Designing a minibinder against FlhE

A strand tryptophan, which offers a partner both a broad aromatic ring and backbone hydrogen bonds, marks this site on the flagellar protein FlhE from Azospirillum palustre. All structures and binding effects here are computed and would need experiments to confirm them.

Target sequence: MENIGMTFGIKKMAAVATAALTFAAVASAANAAAWSSQGYGTIMYQTNWVYWGTTIQPVGSIPATATISSLSWSISSSSSQPAYNAGKRYRLCHNTKSGTCVDTSSPSGSSSVFNGYAANKPFQIGTFVSYSSTVSMTPTINVGTEQVIVNYNY

Starting binder, 92 residues: MEFKVFDENGKELLTDEELDKVIEEIAKKYSEKKDGKELTEEEFFELLKNDDEFFNFVFEIFKEYFKEKGEEFKRISLMEGDKGIRLLLYKN

Computed backbone of the complex, before any changes:
Amino acid sequence: MENIGMTFGIKKMAAVATAALTFAAVASAANAAAWSSQGYGTIMYQTNWVYWGTTIQPVGSIPATATISSLSWSISSSSSQPAYNAGKRYRLCHNTKSGTCVDTSSPSGSSSVFNGYAANKPFQIGTFVSYSSTVSMTPTINVGTEQVIVNYNY
Amino acid sequence: MEFKVFDENGKELLTDEELDKVIEEIAKKYSEKKDGKELTEEEFFELLKNDDEFFNFVFEIFKEYFKEKGEEFKRISLMEGDKGIRLLLYKN
């Protein structure tokens, strides 16, 4: 419990007892905000190819010192055969497809994986269907909106 | 590395000969912008994957190529697989 105060509390702790300290200690009130934006995916017609969506740009004036405190995402797509639906994967990338990426099987969720990364950078999402071989999918999968919400401290 | 260009329905848009000509145009315009610096094949694919400015530059050249043939593409995306890279062009 208490050791966590200095790892995150540097950014937060000017107050004590969560409310007991009355002097100018560094138990600080954090500056927190968020931006939300979306991109659009593609039609996926083969397994085992990564299909990159559009760049998801920050919205608003994001301070250069802002760091991510959480990422939420929501990606819509159509269905195909069960085996292909089960193989759907989402590559979430900070600072576009050339930046740092992590894969998830969840079309929506939240994560701390980018915490501490610059909040004023775009995101980009790749989608793919993991499968034992590269085959054409019938029906194809249409990836629609790729929304992110970036919470940040500054 | 395999490099091909498809429309949004998975139809291949260019023969190898046609694609080679567009790649030559990309290389020529790149050299003009970079004071004669030559664009190698390895550098082309590295920039295509990792440099958004270059990716948009490539798209503008493909867009003009197809516009002269009566087709207007509005968006481009990149496909990456174990066997290569494909570009996917959209009319919407």
């Amino acid at each position: 419990m208490e050791n966590i105060g200095m790892t995150f509390g540097i950014k937060k702790m000017a107050a004590v007892a969560t409310a007991a300290l009355t002097f100018a200690a560094v138990a600080s009130a954090a500056n927190a905000a968020a931006w939300s934006s979306q991109g659009y995916g593609t039609i996926m017609y083969q397994t085992n190819w990564v299909y990159w969506g559009t760049t998801i740009q920050p919205v608003g004036s994001i301070p250069a010192t802002a760091t991510i405190s959480s990422l939420s995402w929501s990606i819509s797509s159509s269905s195909s055969q069960p085996a292909y639906n089960a193989g759907k994967r989402y590559r979430l990338c900070h600072n576009t497809k050339s930046g740092t990426c992590v894969d998830t099987s969840s079309p929506s969720g939240s994560s701390s994986v980018f915490n501490g990364y610059a909040a004023n950078k775009p995101f980009q999402i790749g989608t793919f269907v993991s499968y034992s071989s590269t085959v054409s999918m019938t029906p194809t999968i249409n990836v629609g909106t790729e929304q992110v919400i970036v919470n940040y401290n500054y | 590395m395999e490099f091909k260009v498809f429309d949004e329905n998975g139809k291949e848009l260019l023969t190898d000969e046609e694609l080679d000509k567009v790649i030559e145009e990309i290389a020529k315009k790149y050299s003009e912008k970079k004071d004669g610096k030559e664009l190698t094949e390895e550098e082309f694919f590295e920039l295509l994957k990792n440099d958004d400015e270059f990716f948009n530059f490539v798209f503008e050249i493909f867009k003009e190529y197809f516009k002269e043939k009566g087709e207007e593409f509005k968006r481009i995306s990149l496909m990456e697989g174990d066997k290569g890279i494909r570009l996917l062009l959209y009319k919407n």

The binder's second strand initially pairs with the target backbone, Leu78 with target Trp52 and Glu80 with target Val50. Every change is made in the binder, and each mutant is built from and compared with the best design so far.

Is p.Glu80Lys an improvement, given that Glu80 also hydrogen-bonds to target Trp52? No, it is predicted to be a large step backward. No reliable bound arrangement emerges. Losing that hydrogen bond or reversing the charge may undermine the strand pairing.

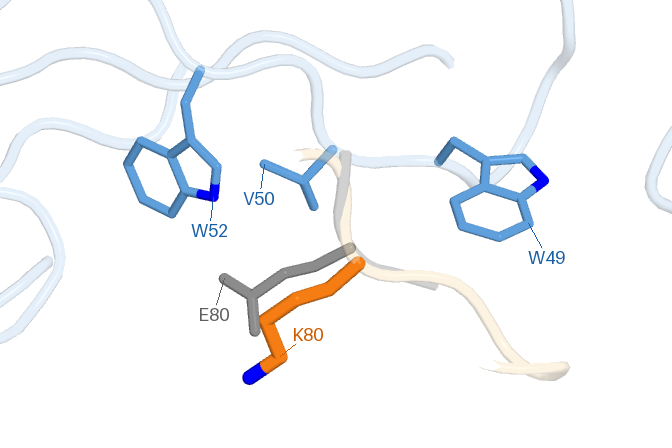
The p.Glu80Lys mutant is laid onto the earlier pose, with the old side chain gray, the new one orange and target Trp49, Val50 and Trp52 blue. Only one of the repeated predictions is pictured each time, with dashes for its possible hydrogen bonds; only those that persist from model to model count as bonds in the text.

Is p.Glu8Gln/p.Met79Ala worth pursuing, where loop residue Glu8 grazes target Ile43 and second-strand Met79 rests against target Trp49 and Tyr51? Yes, it is predicted to bind far better, and both changes are kept. Ala79 still contacts target Tyr51, the Gln8 backbone hydrogen-bonds to target Tyr45, and binder Leu88 now meets Tyr45 too, although binder Leu78 stops packing against target Trp52. A smaller side chain may let the sheet settle closer, but neither change is tested alone.

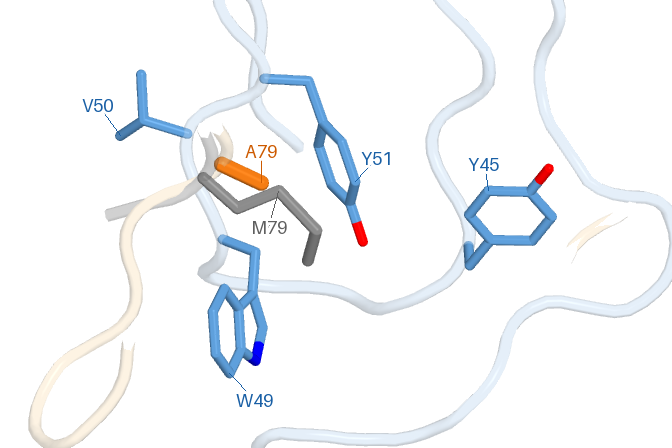
The p.Met79Ala change is shown with target Tyr45, Trp49, Val50 and Tyr51.

Is p.Asp52Arg/p.Leu88Met a gain, a loss or neutral, when third-helix Asp52 brushes target Thr96 and Lys97, and third-strand Leu88 lies against target Tyr45 and Tyr51? A predicted loss. Arg52 only skims target Thr55 and Gln57, while Met88 keeps Tyr51 but loses Tyr45. That lost packing may outweigh a new salt bridge between binder Glu80 and target Lys97.

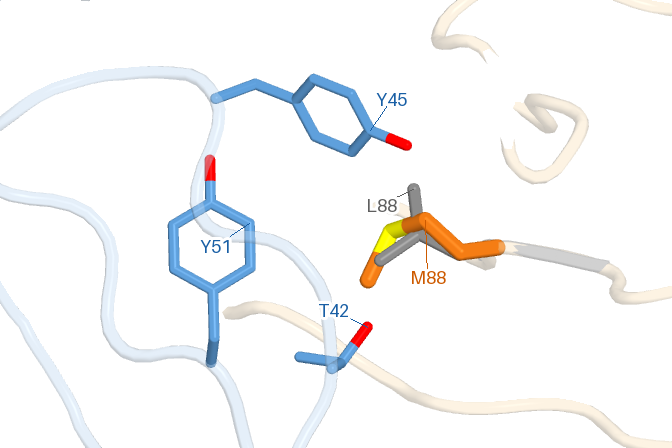
The p.Leu88Met change appears beside target Thr42, Tyr45 and Tyr51, with the old binder laid onto the new pose.

What consequence does p.Ser77Thr/p.Arg86Met have, where second-strand Ser77 lightly touches target Thr42 and Trp52, and third-strand Arg86 hydrogen-bonds to target Gln46 and leans on target Trp49? Modelled binding becomes weaker. Thr77 adds no contact, and Met86 retains only the packing. Methionine's inability to replace the Gln46 bond is a plausible cause, even though binder Leu88 gains target Thr42.

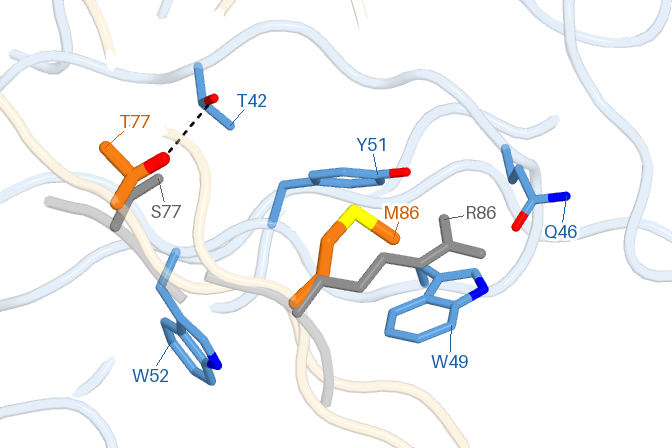
The p.Ser77Thr/p.Arg86Met changes are shown with target Thr42, Gln46, Trp49, Tyr51 and Trp52.

Is p.Glu80His/p.Arg86Glu an improvement, replacing the partners of target Val50 and Trp52, and of target Gln46 and Trp49? No, the prediction is a large step backward. The binder shifts, neither new residue holds a steady contact, and binder Leu88 and Tyr90 lose target Tyr51 and Thr42, respectively. One or both original residues probably help anchor the sheet.

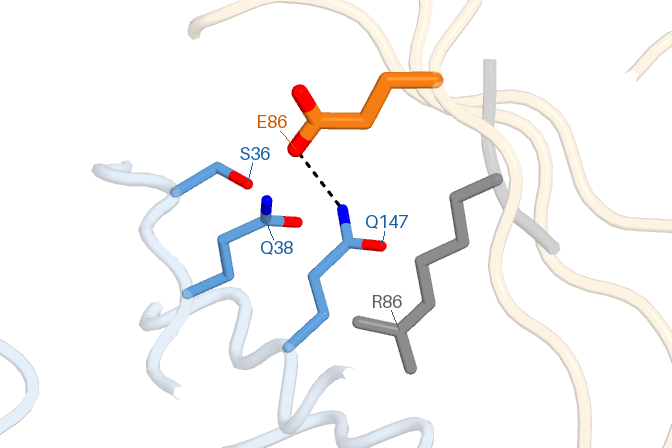
The p.Arg86Glu change appears beside target Ser36, Gln38 and Gln147, with the old binder laid onto the new pose.

Is p.Gly10Glu/p.Ala79Leu worth pursuing, when the backbone of loop residue Gly10 hydrogen-bonds to target Tyr45 and Ala79 sits against target Tyr51? No, it is expected to bind far worse. The binder cannot be placed with confidence. Leucine may crowd the aromatic patch, though losing a flexible glycine could also contribute.

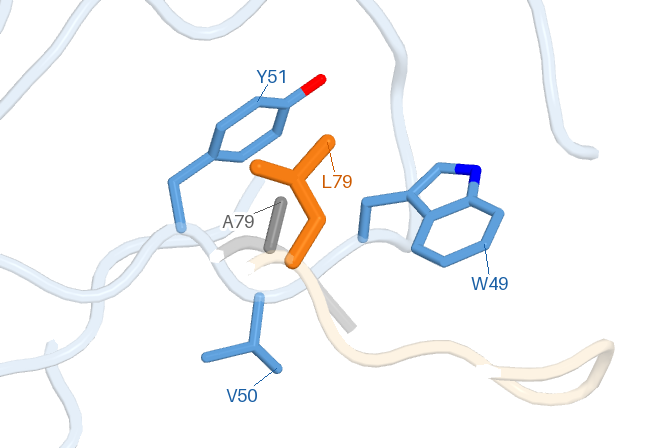
The p.Ala79Leu change is shown with target Trp49, Val50 and Tyr51.

Is p.Val58Ala/p.Ser77Asn a gain, a loss or neutral, given that third-helix Val58 has no steady target contact and Ser77 grazes target Thr42 and Trp52? A computed gain, and both changes carry forward. Asn77 hydrogen-bonds to the backbone of target Tyr40 and Trp52 and packs against Thr42. Binder Arg75 also engages target Gly41 and Thr54. Ala58 stays off the interface, so the amide's reach is the likelier explanation, though it is not isolated.

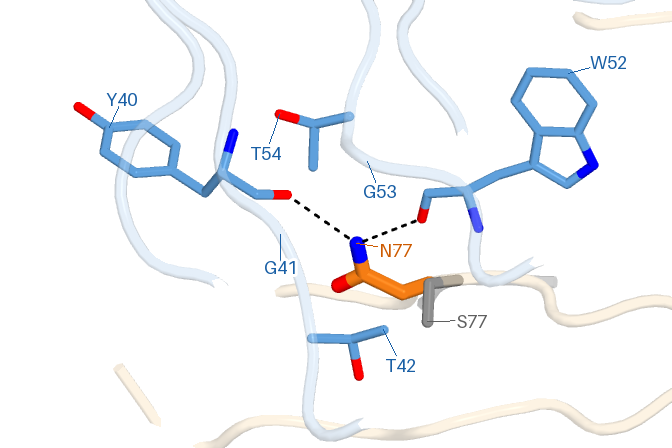
The p.Ser77Asn change is shown with target Tyr40, Gly41, Thr42, Trp52 and Thr54.

What follows from p.Asp7Leu/p.Arg75Gly, where first-strand Asp7 brushes target Tyr45, while second-strand Arg75 lies against target Tyr40 and Thr54 and hydrogen-bonds to the target Gly41 backbone? Predicted binding becomes weaker. Leu7 still only brushes Tyr45, and Gly75 loses contact. Binder Asn9 gains a backbone bond to Tyr45, but binder Asn77 and Tyr90 release target Tyr40 and Thr42, suggesting that the arginine supports its neighbours.

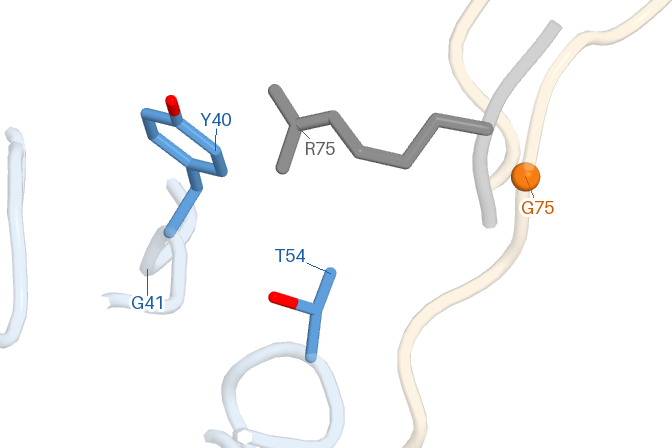
The p.Arg75Gly change is shown with target Tyr40, Gly41 and Thr54.

Is p.Arg75Leu, which alters only that partner of target Tyr40, Gly41 and Thr54, an improvement? No, it is a large computed step backward. Leu75 makes no lasting contact, and binder Asn77 again loses its bond to Tyr40. The position seems to need arginine's length and hydrogen-bonding tip.

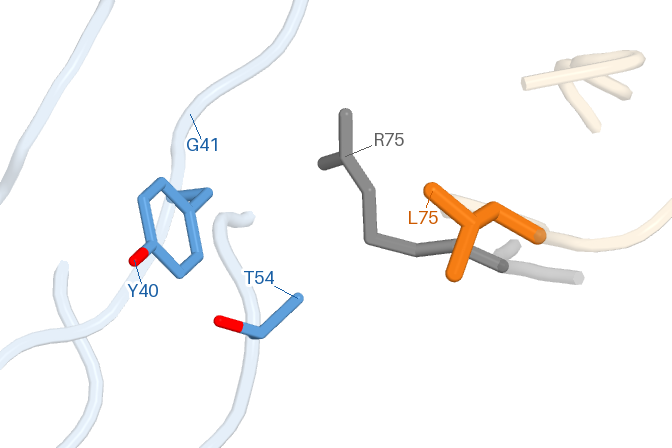
The p.Arg75Leu change is shown with target Tyr40, Gly41 and Thr54.

Is p.Gly10Glu/p.Gly81Asp worth pursuing, with the Gly10 backbone bonded to target Tyr45 and second-strand Gly81 just reaching target Trp49? No, it is predicted to bind worse. Glu10 trades the bond for packing against Tyr45, and Asp81 both hydrogen-bonds to and packs against Trp49. Binder Leu88 loses Tyr45, so disturbance around that ring may outweigh the additions.

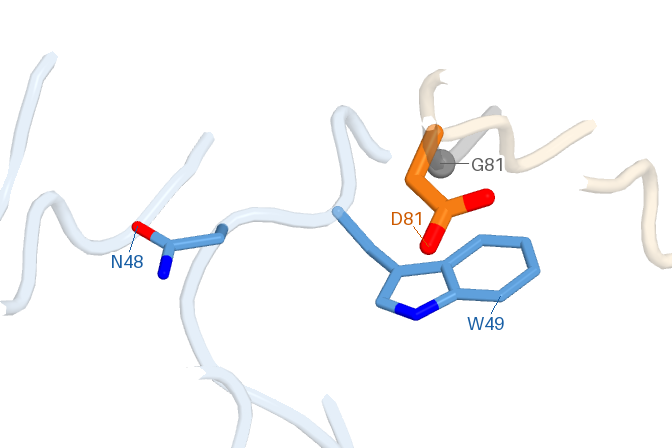
The p.Gly81Asp change is shown with target Asn48 and Trp49.

Is p.Asn77Gly/p.Ala79Met a gain, a loss or neutral, when Asn77 engages target Tyr40, Thr42 and Trp52, and Ala79 meets target Tyr51? A large predicted loss. Gly77 merely grazes Thr42. Met79 contacts target Tyr45, Trp49 and Tyr51, but binder Gly10 and Asn50 lose backbone bonds to target Tyr45 and Ser98. The missing amide and the added bulk may both hurt.

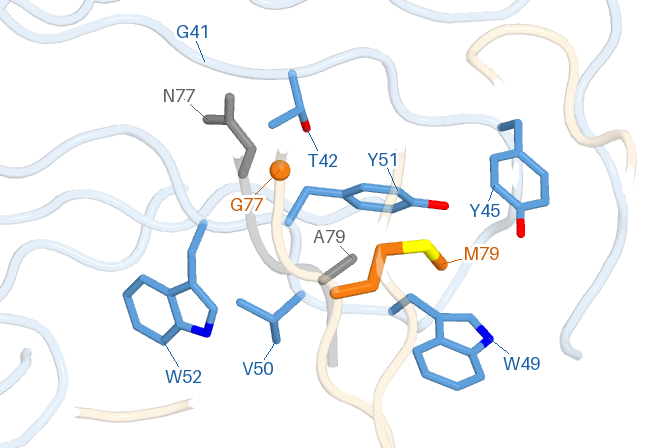
The p.Asn77Gly/p.Ala79Met changes are shown with target Thr42, Tyr45, Trp49, Tyr51 and Trp52.

What consequence does p.Asp52Tyr/p.Arg75Lys have, where Asp52 skims target Thr55, Thr96 and Lys97, and Arg75 holds target Tyr40, Gly41 and Thr54? Modelled binding becomes far weaker. Neither replacement keeps steady contact, and binder Gly10 and Asn77 lose bonds to target Tyr45 and Tyr40, despite a new salt bridge from binder Glu80 to target Lys97. Positive charge alone seems insufficient at position 75, though the tyrosine may share the blame.

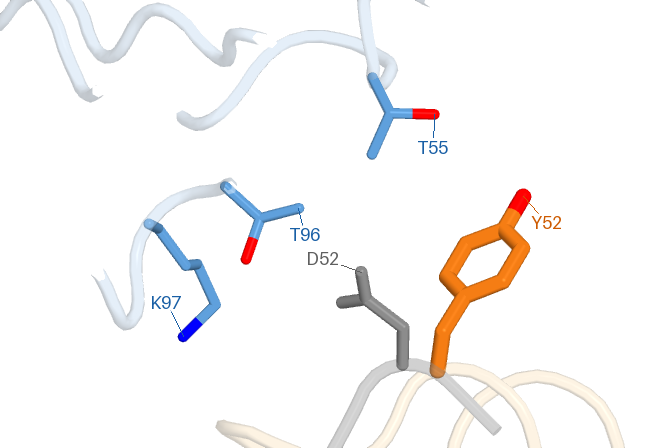
The p.Asp52Tyr change is shown with target Thr55, Thr96 and Lys97.

Is p.Arg86Lys an improvement at the contact with target Gln46 and Trp49? No, it is predicted to be on par, and arginine stays. Lys86 preserves both interactions and adds a hydrogen bond to target Tyr51. Either long, positive hydrogen-bond donor appears to serve here.

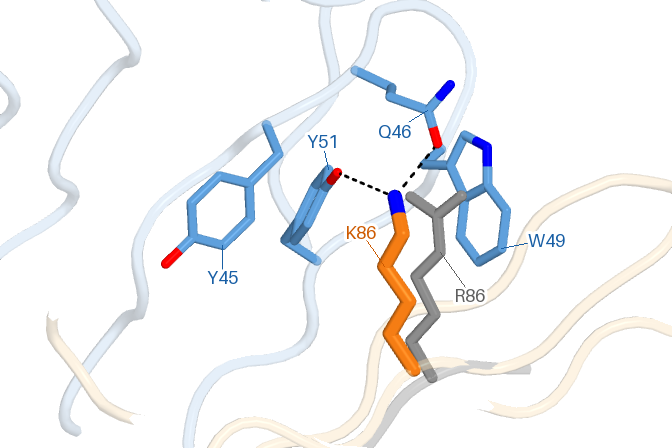
The p.Arg86Lys change is shown with target Tyr45, Gln46, Trp49 and Tyr51.

Is p.Leu88Ile worth pursuing, given that Leu88 rests against target Tyr45? Yes, it is expected to bind better, and it is kept. Ile88 retains Tyr45 and binder Phe6 joins it there, while binder Gly10 and Asn50 lose their backbone bonds to the target. Isoleucine's preference for strands may help, but the contacts alone do not settle why.

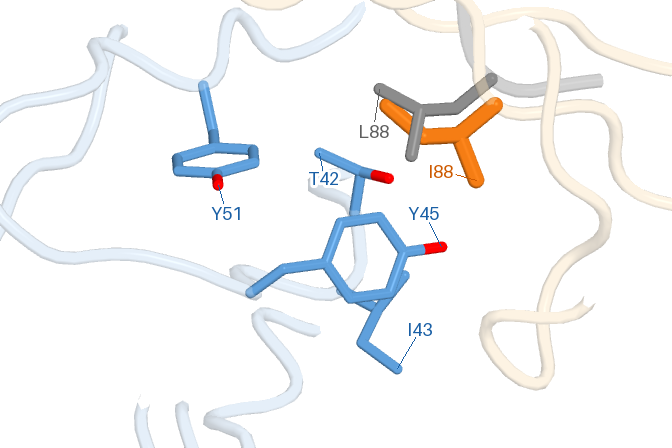
The p.Leu88Ile change is shown with target Thr42, Ile43, Tyr45 and Tyr51.

Is p.Gly81Ile/p.Tyr90His a gain, a loss or neutral, where Gly81 grazes target Trp49, and third-strand Tyr90 lies against target Thr42 and hydrogen-bonds to it and to the target Ile43 backbone? A large computed loss. No dependable complex is predicted. Isoleucine may crowd Trp49, or the shorter histidine may miss the tyrosine's partners.

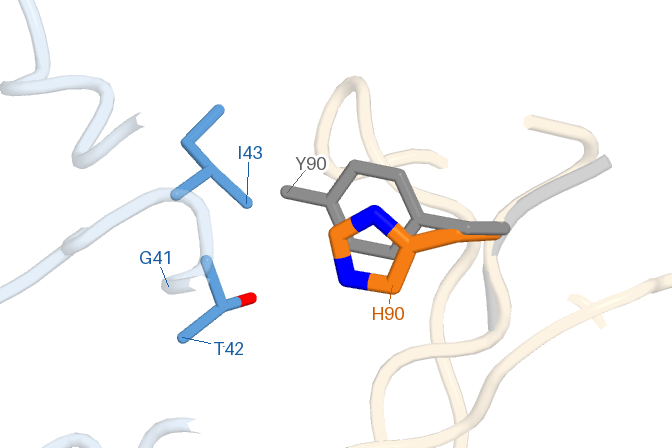
The p.Tyr90His change appears beside target Gly41, Thr42 and Ile43, with the mutant laid onto the earlier pose.

The best design overall carries p.Glu8Gln/p.Val58Ala/p.Ser77Asn/p.Met79Ala/p.Leu88Ile. It has a confidently modelled interface and is predicted to bind far better than the starting binder.

Final sequence: MEFKVFDQNGKELLTDEELDKVIEEIAKKYSEKKDGKELTEEEFFELLKNDDEFFNFAFEIFKEYFKEKGEEFKRINLAEGDKGIRLILYKN

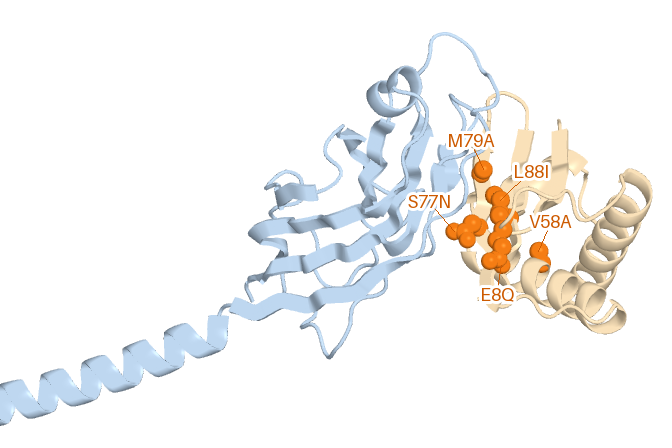
The final complex shows the target in pale blue and the binder in pale orange, with side chains that differ from the start as orange spheres.

The predictions favor a binder strand whose Leu78 and Glu80 pair with the backbone of target Trp52 and Val50, with the glutamate also hydrogen-bonding to Trp52. Along that strand they favor arginine at 75 and asparagine at 77 to reach the target backbone, and apparently a small residue at 79 against target Tyr51. On the binder's third strand they favor arginine or lysine at 86 for target Gln46 and Trp49, isoleucine at 88 sharing target Tyr45 with binder Phe6, and tyrosine at 90 for target Thr42 and Ile43.

They argue most directly against leucine at binder position 75 and lysine at 80. Paired changes also caution, less conclusively, against bulk at 79, removing the positive charge at 86, and replacing binder Gly10, Asp52, Gly81 or Tyr90.